# Mutating a nanobody against a bacterial polyketide cyclase family protein

The target is a bacterial protein of the polyketide cyclase/dehydrase/lipid transport family, possibly a single domain of it. The site combines an arginine-rich strand and turn, a proline-containing loop and one face of a helix.

Target sequence: MARAYYSTVFEQPAGEVWKIIRDFNNYPVWVHGEGTSEIEDGRSGDSVGAVRSLLYRERRIRQRLLAQSDVECFQTYEFAGPATLPVTDFKATLRVTPVIDGNRAFVEWWANFDCEATARAELTQTLAGWFETWLESLRDAMAV

Starting nanobody: EVQLVESGGGLVQAGGSLRLSCVASGITFGDGAVAWYRQPPGNERDWVATIWEELTFYADSVKGRFTVSRDNAKNTLYLQMNSLEPEDTATYYCWDYYYEIWGQGTLVTVSS

A model of the two together, with the target as the first chain:
């Protein structure tokens, strides 16, 4: 019953931001790190049920795309194997919403999960900090 | 070849201290989530403490008395247990969240 949340505004149009995020396999392009990614079983990166296999910090992380909407510009995913975090029932969503003023993009990243009650506050804060870091990485990738 | 080996258990008087170790071989703890659990006699396995990255988390029953730490150069997880009470009597296990592997356990007995 925990929720980590972060949001920020990009100076680029929502369509341009969503174009990068919508391919579930595109994660290493915009998340800073030494990672690579591939979609298992030849599925496309926008197909519900696709599993991305990320190599991140020398660990294989498998995540399944649970939902995607190009109309609402969101994607929801879970771990398809062991979590790399001390959490269970983890589901995360990225969403992009147009900000008409200035033709900008409001981007939200959140996760819902279970964990030990005494760890909830700190885990929530840590994950929100990771979402911030990763969205700043996306901002950097778009700044040319 | 892949294993976690706990040590440092034993018999101790109430109010005493022990330090447990868990050495990993065939895998590397790194910054991953690793935990201590304990199983009191005749009971289910209970969570004690977790270390993940540089963060530590504790069950309420041990907070302030136990300290979890990690030495990545030695690939070793530690549990410093102070102010031990008879209800701390249990077999203590090491758990790696990523590899989903348990150690064989080390017995801690706290006598009155």
């Amino acid at each position: 019953m925990a929720r980590a949340y972060y949001s920020t505004v990009f100076e680029q149009p929502a369509g341009e931001v969503w174009k990068i995020i919508r391919d579930f396999n595109n994660y290493p392009v915009w998340v800073h790190g030494e990672g690579t990614s591939e979609i298992e079983d030849g599925r496309s990166g926008d197909s519900v049920g696709a599993v991305r296999s990320l190599l991140y910090r020398e660990r294989r992380i498998r995540q399944r795309l649970l939902a995607q909407s190009d109309v609402e510009c969101f994607q929801t995913y879970e771990f398809a194997g062991p979590a790399t975090l001390p959490v269970t029932d983890f589901k995360a969503t990225l969403r992009v919403t147009p900000v008409i003023d200035g033709n900008r993009a409001f981007v939200e990243w959140w996760a819902n999960f279970d964990c030990e009650a005494t760890a909830r506050a700190e885990l929530t804060q840590t994950l929100a900090g990771w979402f911030e870091t990763w969205l700043e990485s996306l901002r950097d990738a778009m700044a040319v | 070849e892949v294993q976690l080996v706990e040590s440092g258990g034993g018999l101790v008087q109430a109010g005493g201290s022990l330090r447990l170790s868990c050495v990993a071989s065939g895998i590397t703890f790194g910054d991953g989530a690793v935990a201590w659990y304990r199983q009191p006699p005749g009971n289910e396995r209970d969570w004690v403490a977790t270390i993940w990255e540089e963060l530590t988390f504790y069950a309420d029953s041990v907070k302030g008395r136990f300290t979890v730490s990690r030495d990545n150069a030695k690939n070793t997880l530690y549990l410093q247990m102070n102010s031990l009470e008879p209800e701390d009597t249990a077999t203590y296990y090491c758990w790696d969240y990523y590899y989903e592997i348990w150690g064989q356990g080390t017995l801690v007995t706290v006598s009155s």

Numbering is sequential along each chain and follows no antibody scheme. All structures and outcomes here are computed predictions, with no affinity measured.

Initially, the binder's CDR1 and CDR3 meet target Arg59 and the loop from Pro82 to Pro86, while CDR2 lies against that loop and the helix from Thr118 to Trp130. Each trial mutates the reference, meaning the best design so far, which at first is the starting nanobody.

## Trial 1

Mutating binder Trp52 to Phe and Leu55 to Arg, both in CDR2, scores below the reference. Trp52 spans target Leu85, Pro86, Leu123, Thr126 and Trp130, and Leu55 rests on target Glu122 and Thr126. The variant cannot be placed reliably. A smaller ring may underfill this largely nonpolar patch, though the arginine could also be responsible.

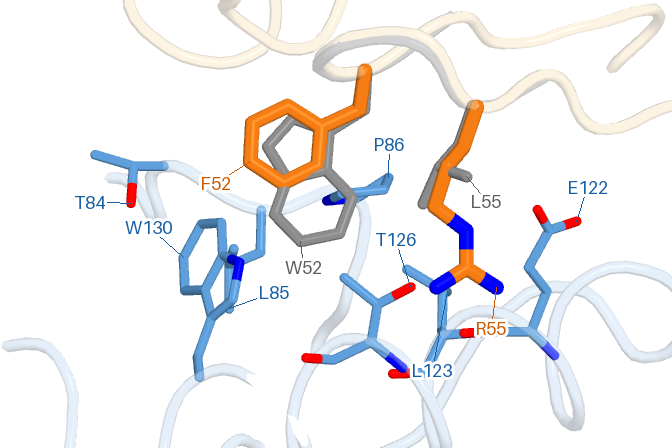
Trp52 to Phe and Leu55 to Arg, overlaid on the reference pose near target Pro86, Glu122 and Trp130, with old side chains gray, new ones orange and target residues blue. Each close-up shows one of several predicted models, with close polar atoms joined by dashes; the text follows the consensus of the predictions, so the two can differ.

## Trial 2

Binder Ala33 to Ile with Thr56 to Lys is predicted to be very damaging. Ala33 in CDR1 sits against target Pro86, whereas Thr56 in CDR2 only grazes target Glu122. No dependable pose emerges. Branched isoleucine may crowd the proline, but it is not tested alone.

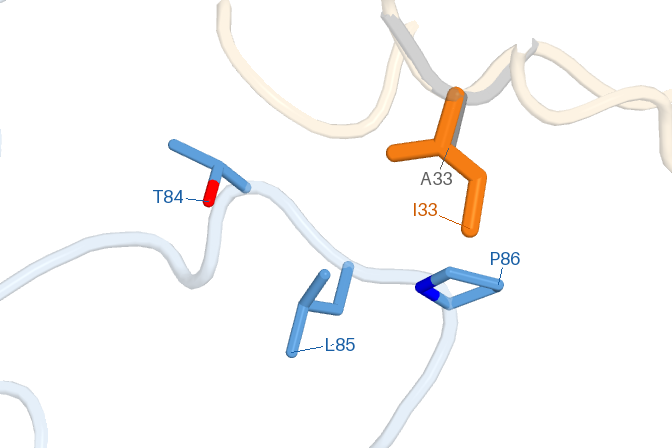
Ala33 to Ile, overlaid on the reference pose beside target Thr84, Leu85 and Pro86.

## Trial 3

In the binder's CDR3, Tyr98 to Phe with Tyr99 to Arg scores below the reference. Tyr98 lies against target Arg59 and Thr84 and hydrogen-bonds to the backbone of target Arg60, while Tyr99 brushes Arg59. The variant's placement is uncertain. One plausible cause is repulsion between the new arginine and Arg59.

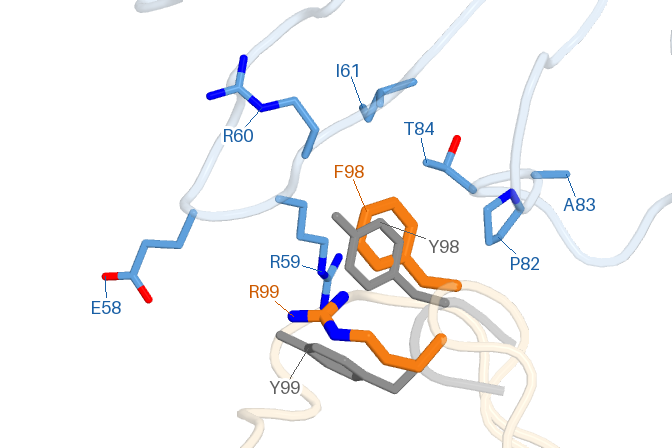
Tyr98 to Phe and Tyr99 to Arg near target Arg59, Arg60 and Thr84.

## Trial 4

Combining binder Ala33 to Gln, Leu55 to Arg, Tyr98 to Asp and Tyr99 to Gln scores far below the reference. Polar groups replace side chains that meet target Pro86, Thr126 and Arg59, and no convincing pose remains. Lost packing may outweigh any attraction between Asp98 and the target's arginines.

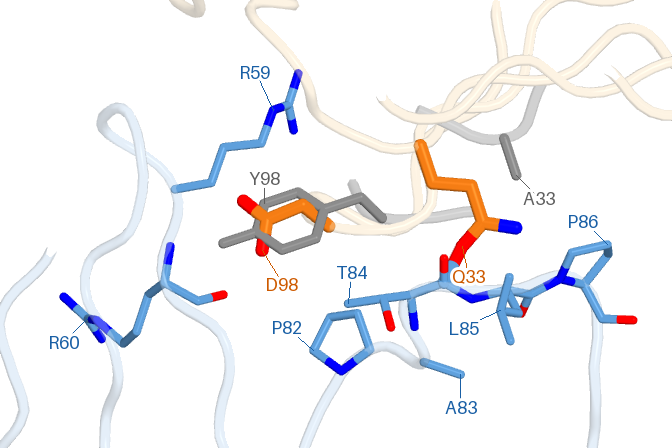
Tyr98 to Asp and Ala33 to Gln near target Arg59, Thr84 and Pro86.

## Trial 5

Binder Phe29 to Tyr with Tyr98 to Phe is predicted to be tolerated, leaving the reference in place. Position 29 in CDR1 keeps its backbone hydrogen bond to target Arg59. Phe98 still lies against target Arg59 and Thr84 but loses the bond to Arg60. The hydroxyl thus seems dispensable, which casts suspicion on the binder's Arg99 in trial 3.

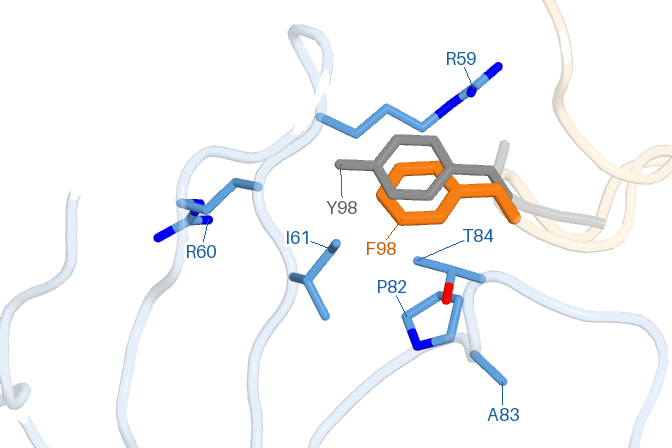
Tyr98 to Phe beside target Arg59, Arg60 and Thr84.

## Trial 6

With Tyr58 to Leu and Tyr99 to Phe, the binder scores about level with the reference, which stays. Position 58 in CDR2 bonds to target Thr118 through its backbone, which leucine preserves. Phe99 loses its faint contact with target Arg59, and binder Asp31 gains a salt bridge to target Arg57. Neither tyrosine appears essential.

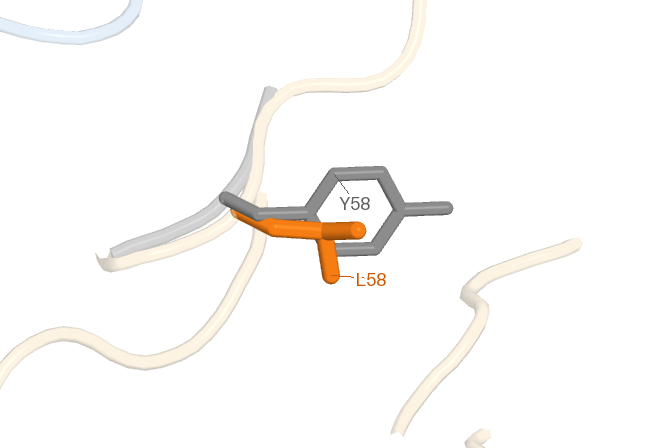
Tyr58 to Leu, with no target residue close enough to draw.

## Trial 7

Binder Glu54 to Asp and Leu55 to Phe are together predicted to be tolerated, and are not kept. Neither acid at CDR2 position 54 touches the target consistently. Phe55 covers target Glu122 and Thr126 as leucine does, while binder Phe57 loses contact with target Leu123. The larger ring seems to find nothing extra to grip.

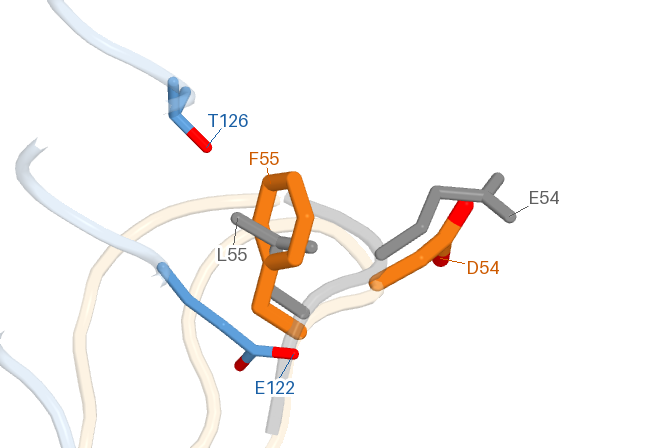
Leu55 to Phe and Glu54 to Asp near target Glu122 and Thr126.

## Trial 8

Binder Gly32 to Trp with Tyr98 to Phe scores above the reference. Glycine in CDR1 hardly reaches target Arg59, but tryptophan spreads across target Tyr56, Arg57, Arg59, Ile61 and Thr84 and hydrogen-bonds to the Arg57 backbone. Phe98 keeps Arg59 but gives up Thr84 and the Arg60 bond.

Binder Asp31 and Asp96 gain salt bridges to target Arg57 and Arg59 respectively, and binder Tyr99 settles against Arg59 as Phe29 loses its bond there. A broad indole plausibly suits the arginines' flat charged groups and aliphatic stems, although Trp32 is not tested alone. Both mutations enter the reference.

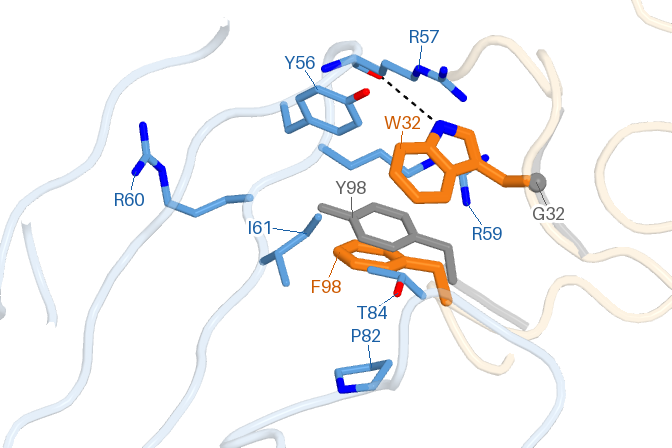
Gly32 to Trp and Tyr98 to Phe among target Tyr56, Arg57, Arg59, Ile61 and Thr84.

## Trial 9

Mutating binder Thr28 to Val and Trp52 to Tyr is predicted to be highly damaging. Thr28 in CDR1 bonds to target Arg59 through its backbone, which valine could also do. Trp52 fills its nonpolar patch and, in this reference, hydrogen-bonds to the backbone of target Thr84. The variant has no reliable pose. As in trial 1, losing the indole is a likely but unisolated cause.

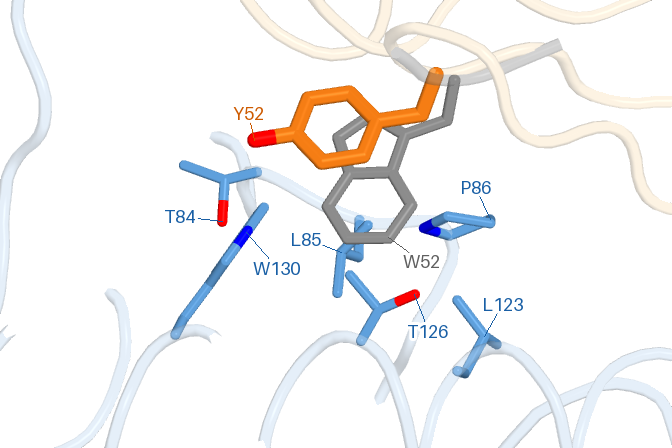
Trp52 to Tyr among target Thr84, Leu85, Pro86, Leu123 and Trp130.

## Trial 10

Binder Phe57 to Tyr with Glu100 to Asn scores far below the reference. Phe57 in CDR2 rests on target Ala119, Glu122 and Leu123, and Glu100 in CDR3 touches target Pro82. The pose becomes uncertain. A hydroxyl may fit poorly against the helix, or the lost negative charge may matter.

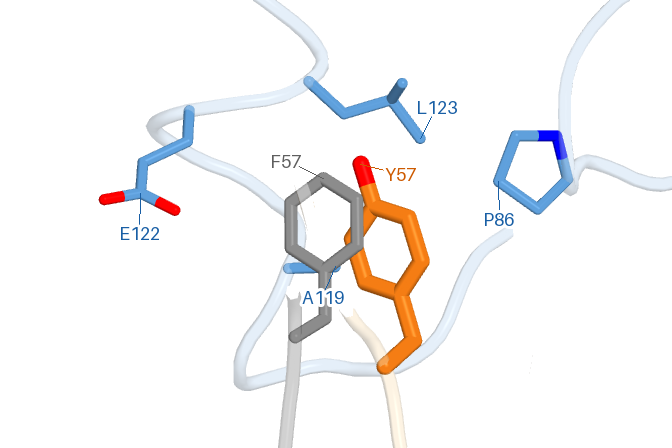
Phe57 to Tyr beside target Ala119, Glu122 and Leu123.

## Trial 11

Together, binder Thr28 to Ile, Leu55 to Val, Phe57 to Arg and Tyr97 to Phe are predicted to be very damaging. The original residues meet target Arg59, Thr126, the helix around Leu123 and Pro86 respectively, and the variant cannot be positioned with confidence. Putting charge in place of Phe57's nonpolar ring is one possible cause among several.

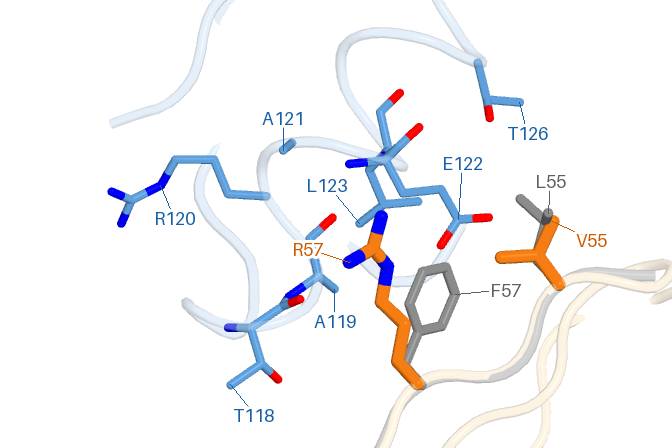
Phe57 to Arg and Leu55 to Val, overlaid on the reference pose near target Ala119, Glu122, Leu123 and Thr126.

## Trial 12

Binder Tyr58 to Val with Tyr97 to Phe is predicted to be advantageous. Val58 retains the backbone bond to target Thr118, and Phe97 in CDR3 stays against target Pro86, a natural partner for an aromatic ring. Binder Leu55 loses contact with target Thr126. These contacts do not explain the gain. Both mutations are carried forward.

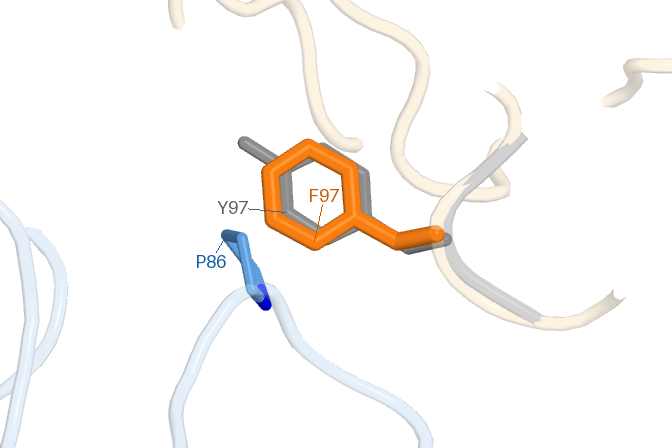
Tyr97 to Phe beside target Pro86.

## Trial 13

The combination of binder Thr28 to Lys, Asp31 to Asn, Asp96 to Leu and Tyr99 to Asp scores above the reference. Lys28 preserves the backbone bond to target Arg59. Asn31 and Leu96 give up salt bridges to target Arg57 and Arg59 respectively, barely reaching them now, while Asp99 trades packing on Arg59 for a salt bridge. Binder Ile27 gains contact with Arg59, and Phe98 with target Ala83.

Position 99 may be a better place for Arg59's acidic partner, but no single mutation can be credited. All four join the reference.

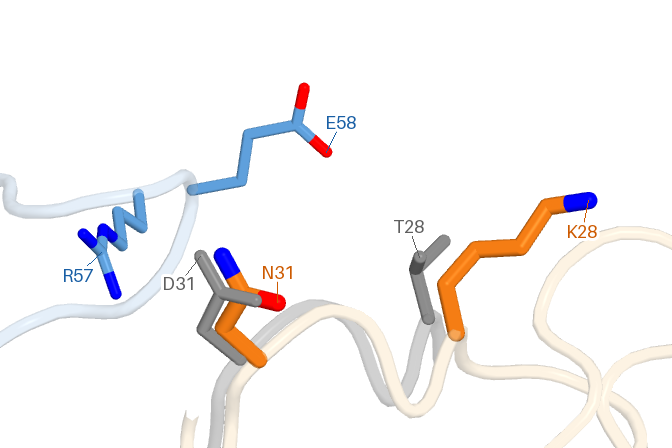
Thr28 to Lys and Asp31 to Asn near target Arg57 and Glu58.

## Trial 14

With Asn31 to Glu, Trp32 to Gln, Thr50 to Asn and Phe97 to Val, the binder scores far below the reference. Asn31 only skims target Arg57, but Trp32 covers the strand around Arg59, and Thr50 in CDR2 joins Phe97 against target Pro86. No trustworthy pose survives, perhaps because both patches lose aromatic cover at once.

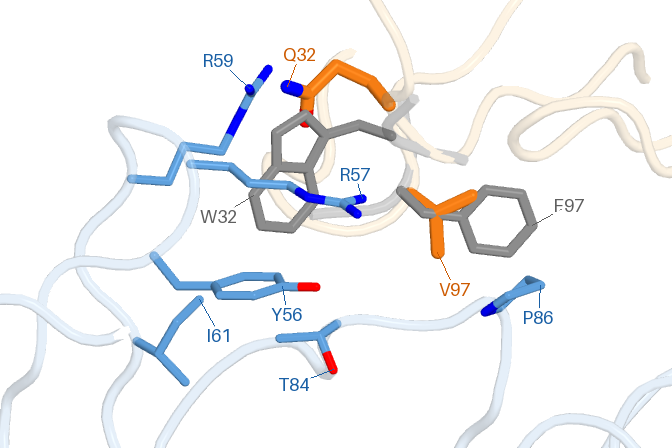
Trp32 to Gln and Phe97 to Val, overlaid on the reference pose near target Tyr56, Arg59, Ile61 and Pro86.

## Trial 15

Binder Asn31 to Tyr with Phe98 to Gln is predicted to be strongly damaging. Tyr31 leans on target Arg57, which binder Trp32 no longer covers. Gln98 keeps target Arg59 and bonds to the Arg60 backbone, but loses Ile61, Pro82 and Ala83. Binder Trp52 loses its Thr84 bond, while Ala33 and Leu55 gain target Leu85 and Thr126 respectively. The new hydrogen bond seems a poor exchange for nonpolar packing, though Tyr31 may contribute.

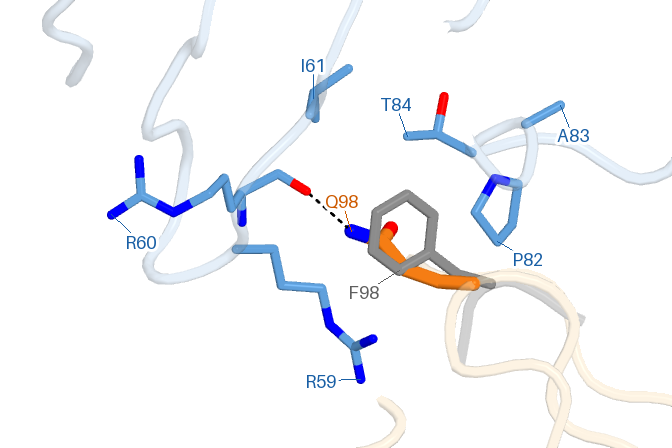
Phe98 to Gln among target Arg59, Arg60, Ile61, Pro82 and Ala83.

## Trial 16

Binder Asn31 to Trp with Phe98 to Met scores below the reference. Trp31 rests on target Arg57, and Met98 holds target Arg59, Ile61 and Pro82, losing only Ala83. The smaller setback than in trial 15 fits a preference for nonpolar bulk at 98, but both trials also put a large ring at 31.

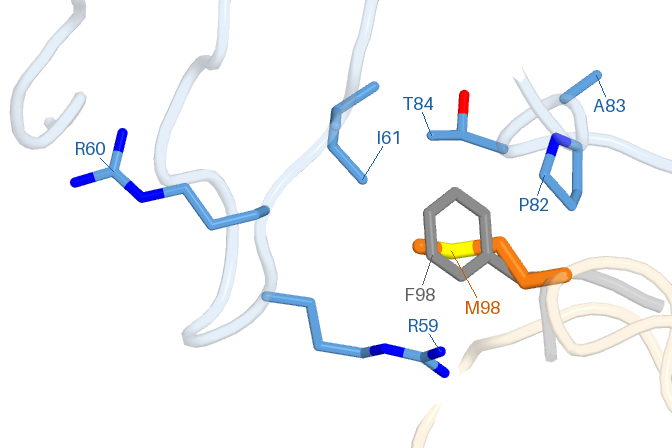
Phe98 to Met among target Arg59, Ile61, Pro82 and Ala83.

## Trial 17

Mutating binder Glu53 to Leu and Phe97 to Tyr is predicted to be damaging. Position 53 in CDR2 exchanges a salt bridge with target Arg57 for contact with target Trp130, while Tyr97 stays on Pro86. Binder Phe98 gains target Arg60 and Thr84, but Trp32 slips off target Tyr56 and Arg57. The salt bridge may hold Arg57 in place, although the restored hydroxyl at 97 could also matter.

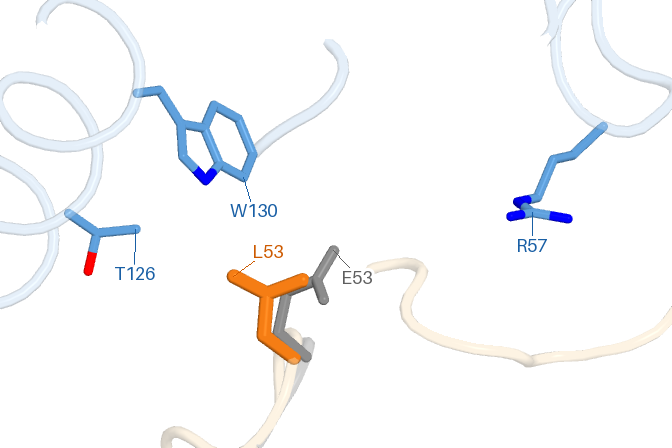
Glu53 to Leu near target Arg57, Thr126 and Trp130.

## The resulting design

The best design is the reference from trial 13, which scores far above the start and has a confidently predicted interface. Its new residues are Lys28, Asn31, Trp32, Val58, Leu96, Phe97, Phe98 and Asp99.

Final nanobody: EVQLVESGGGLVQAGGSLRLSCVASGIKFGNWAVAWYRQPPGNERDWVATIWEELTFVADSVKGRFTVSRDNAKNTLYLQMNSLEPEDTATYYCWLFFDEIWGQGTLVTVSS

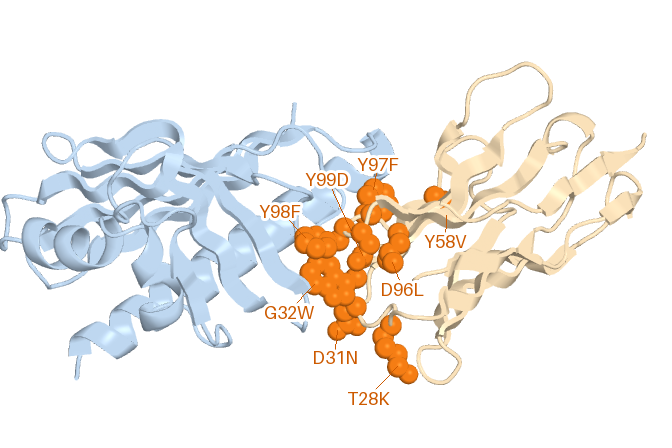
The final complex, with the target pale blue, the binder pale orange and side chains that differ from the start as orange spheres.

## What this target wants

The predictions favor aromatic cover across the site: binder Trp32 on the strand around target Arg59, Trp52 between loop and helix, Phe57 on the helix, Phe97 on target Pro86, and Phe98 against target Ile61 and Pro82. Small binder residues, Ala33 and Thr50, complete the fit around Pro86.

They also favor acidic partners for the target's arginines, with binder Glu53 at Arg57 and Asp99 at Arg59. Binder positions 28 and 58 bond through their backbones and appear to allow varied side chains.

Because mutations come in groups, the cautions are inferences. The predictions disfavor smaller rings at binder position 52, larger residues at 33, polar replacements for Phe57, aspartate or glutamine at 98, and arginine at 55 or 99.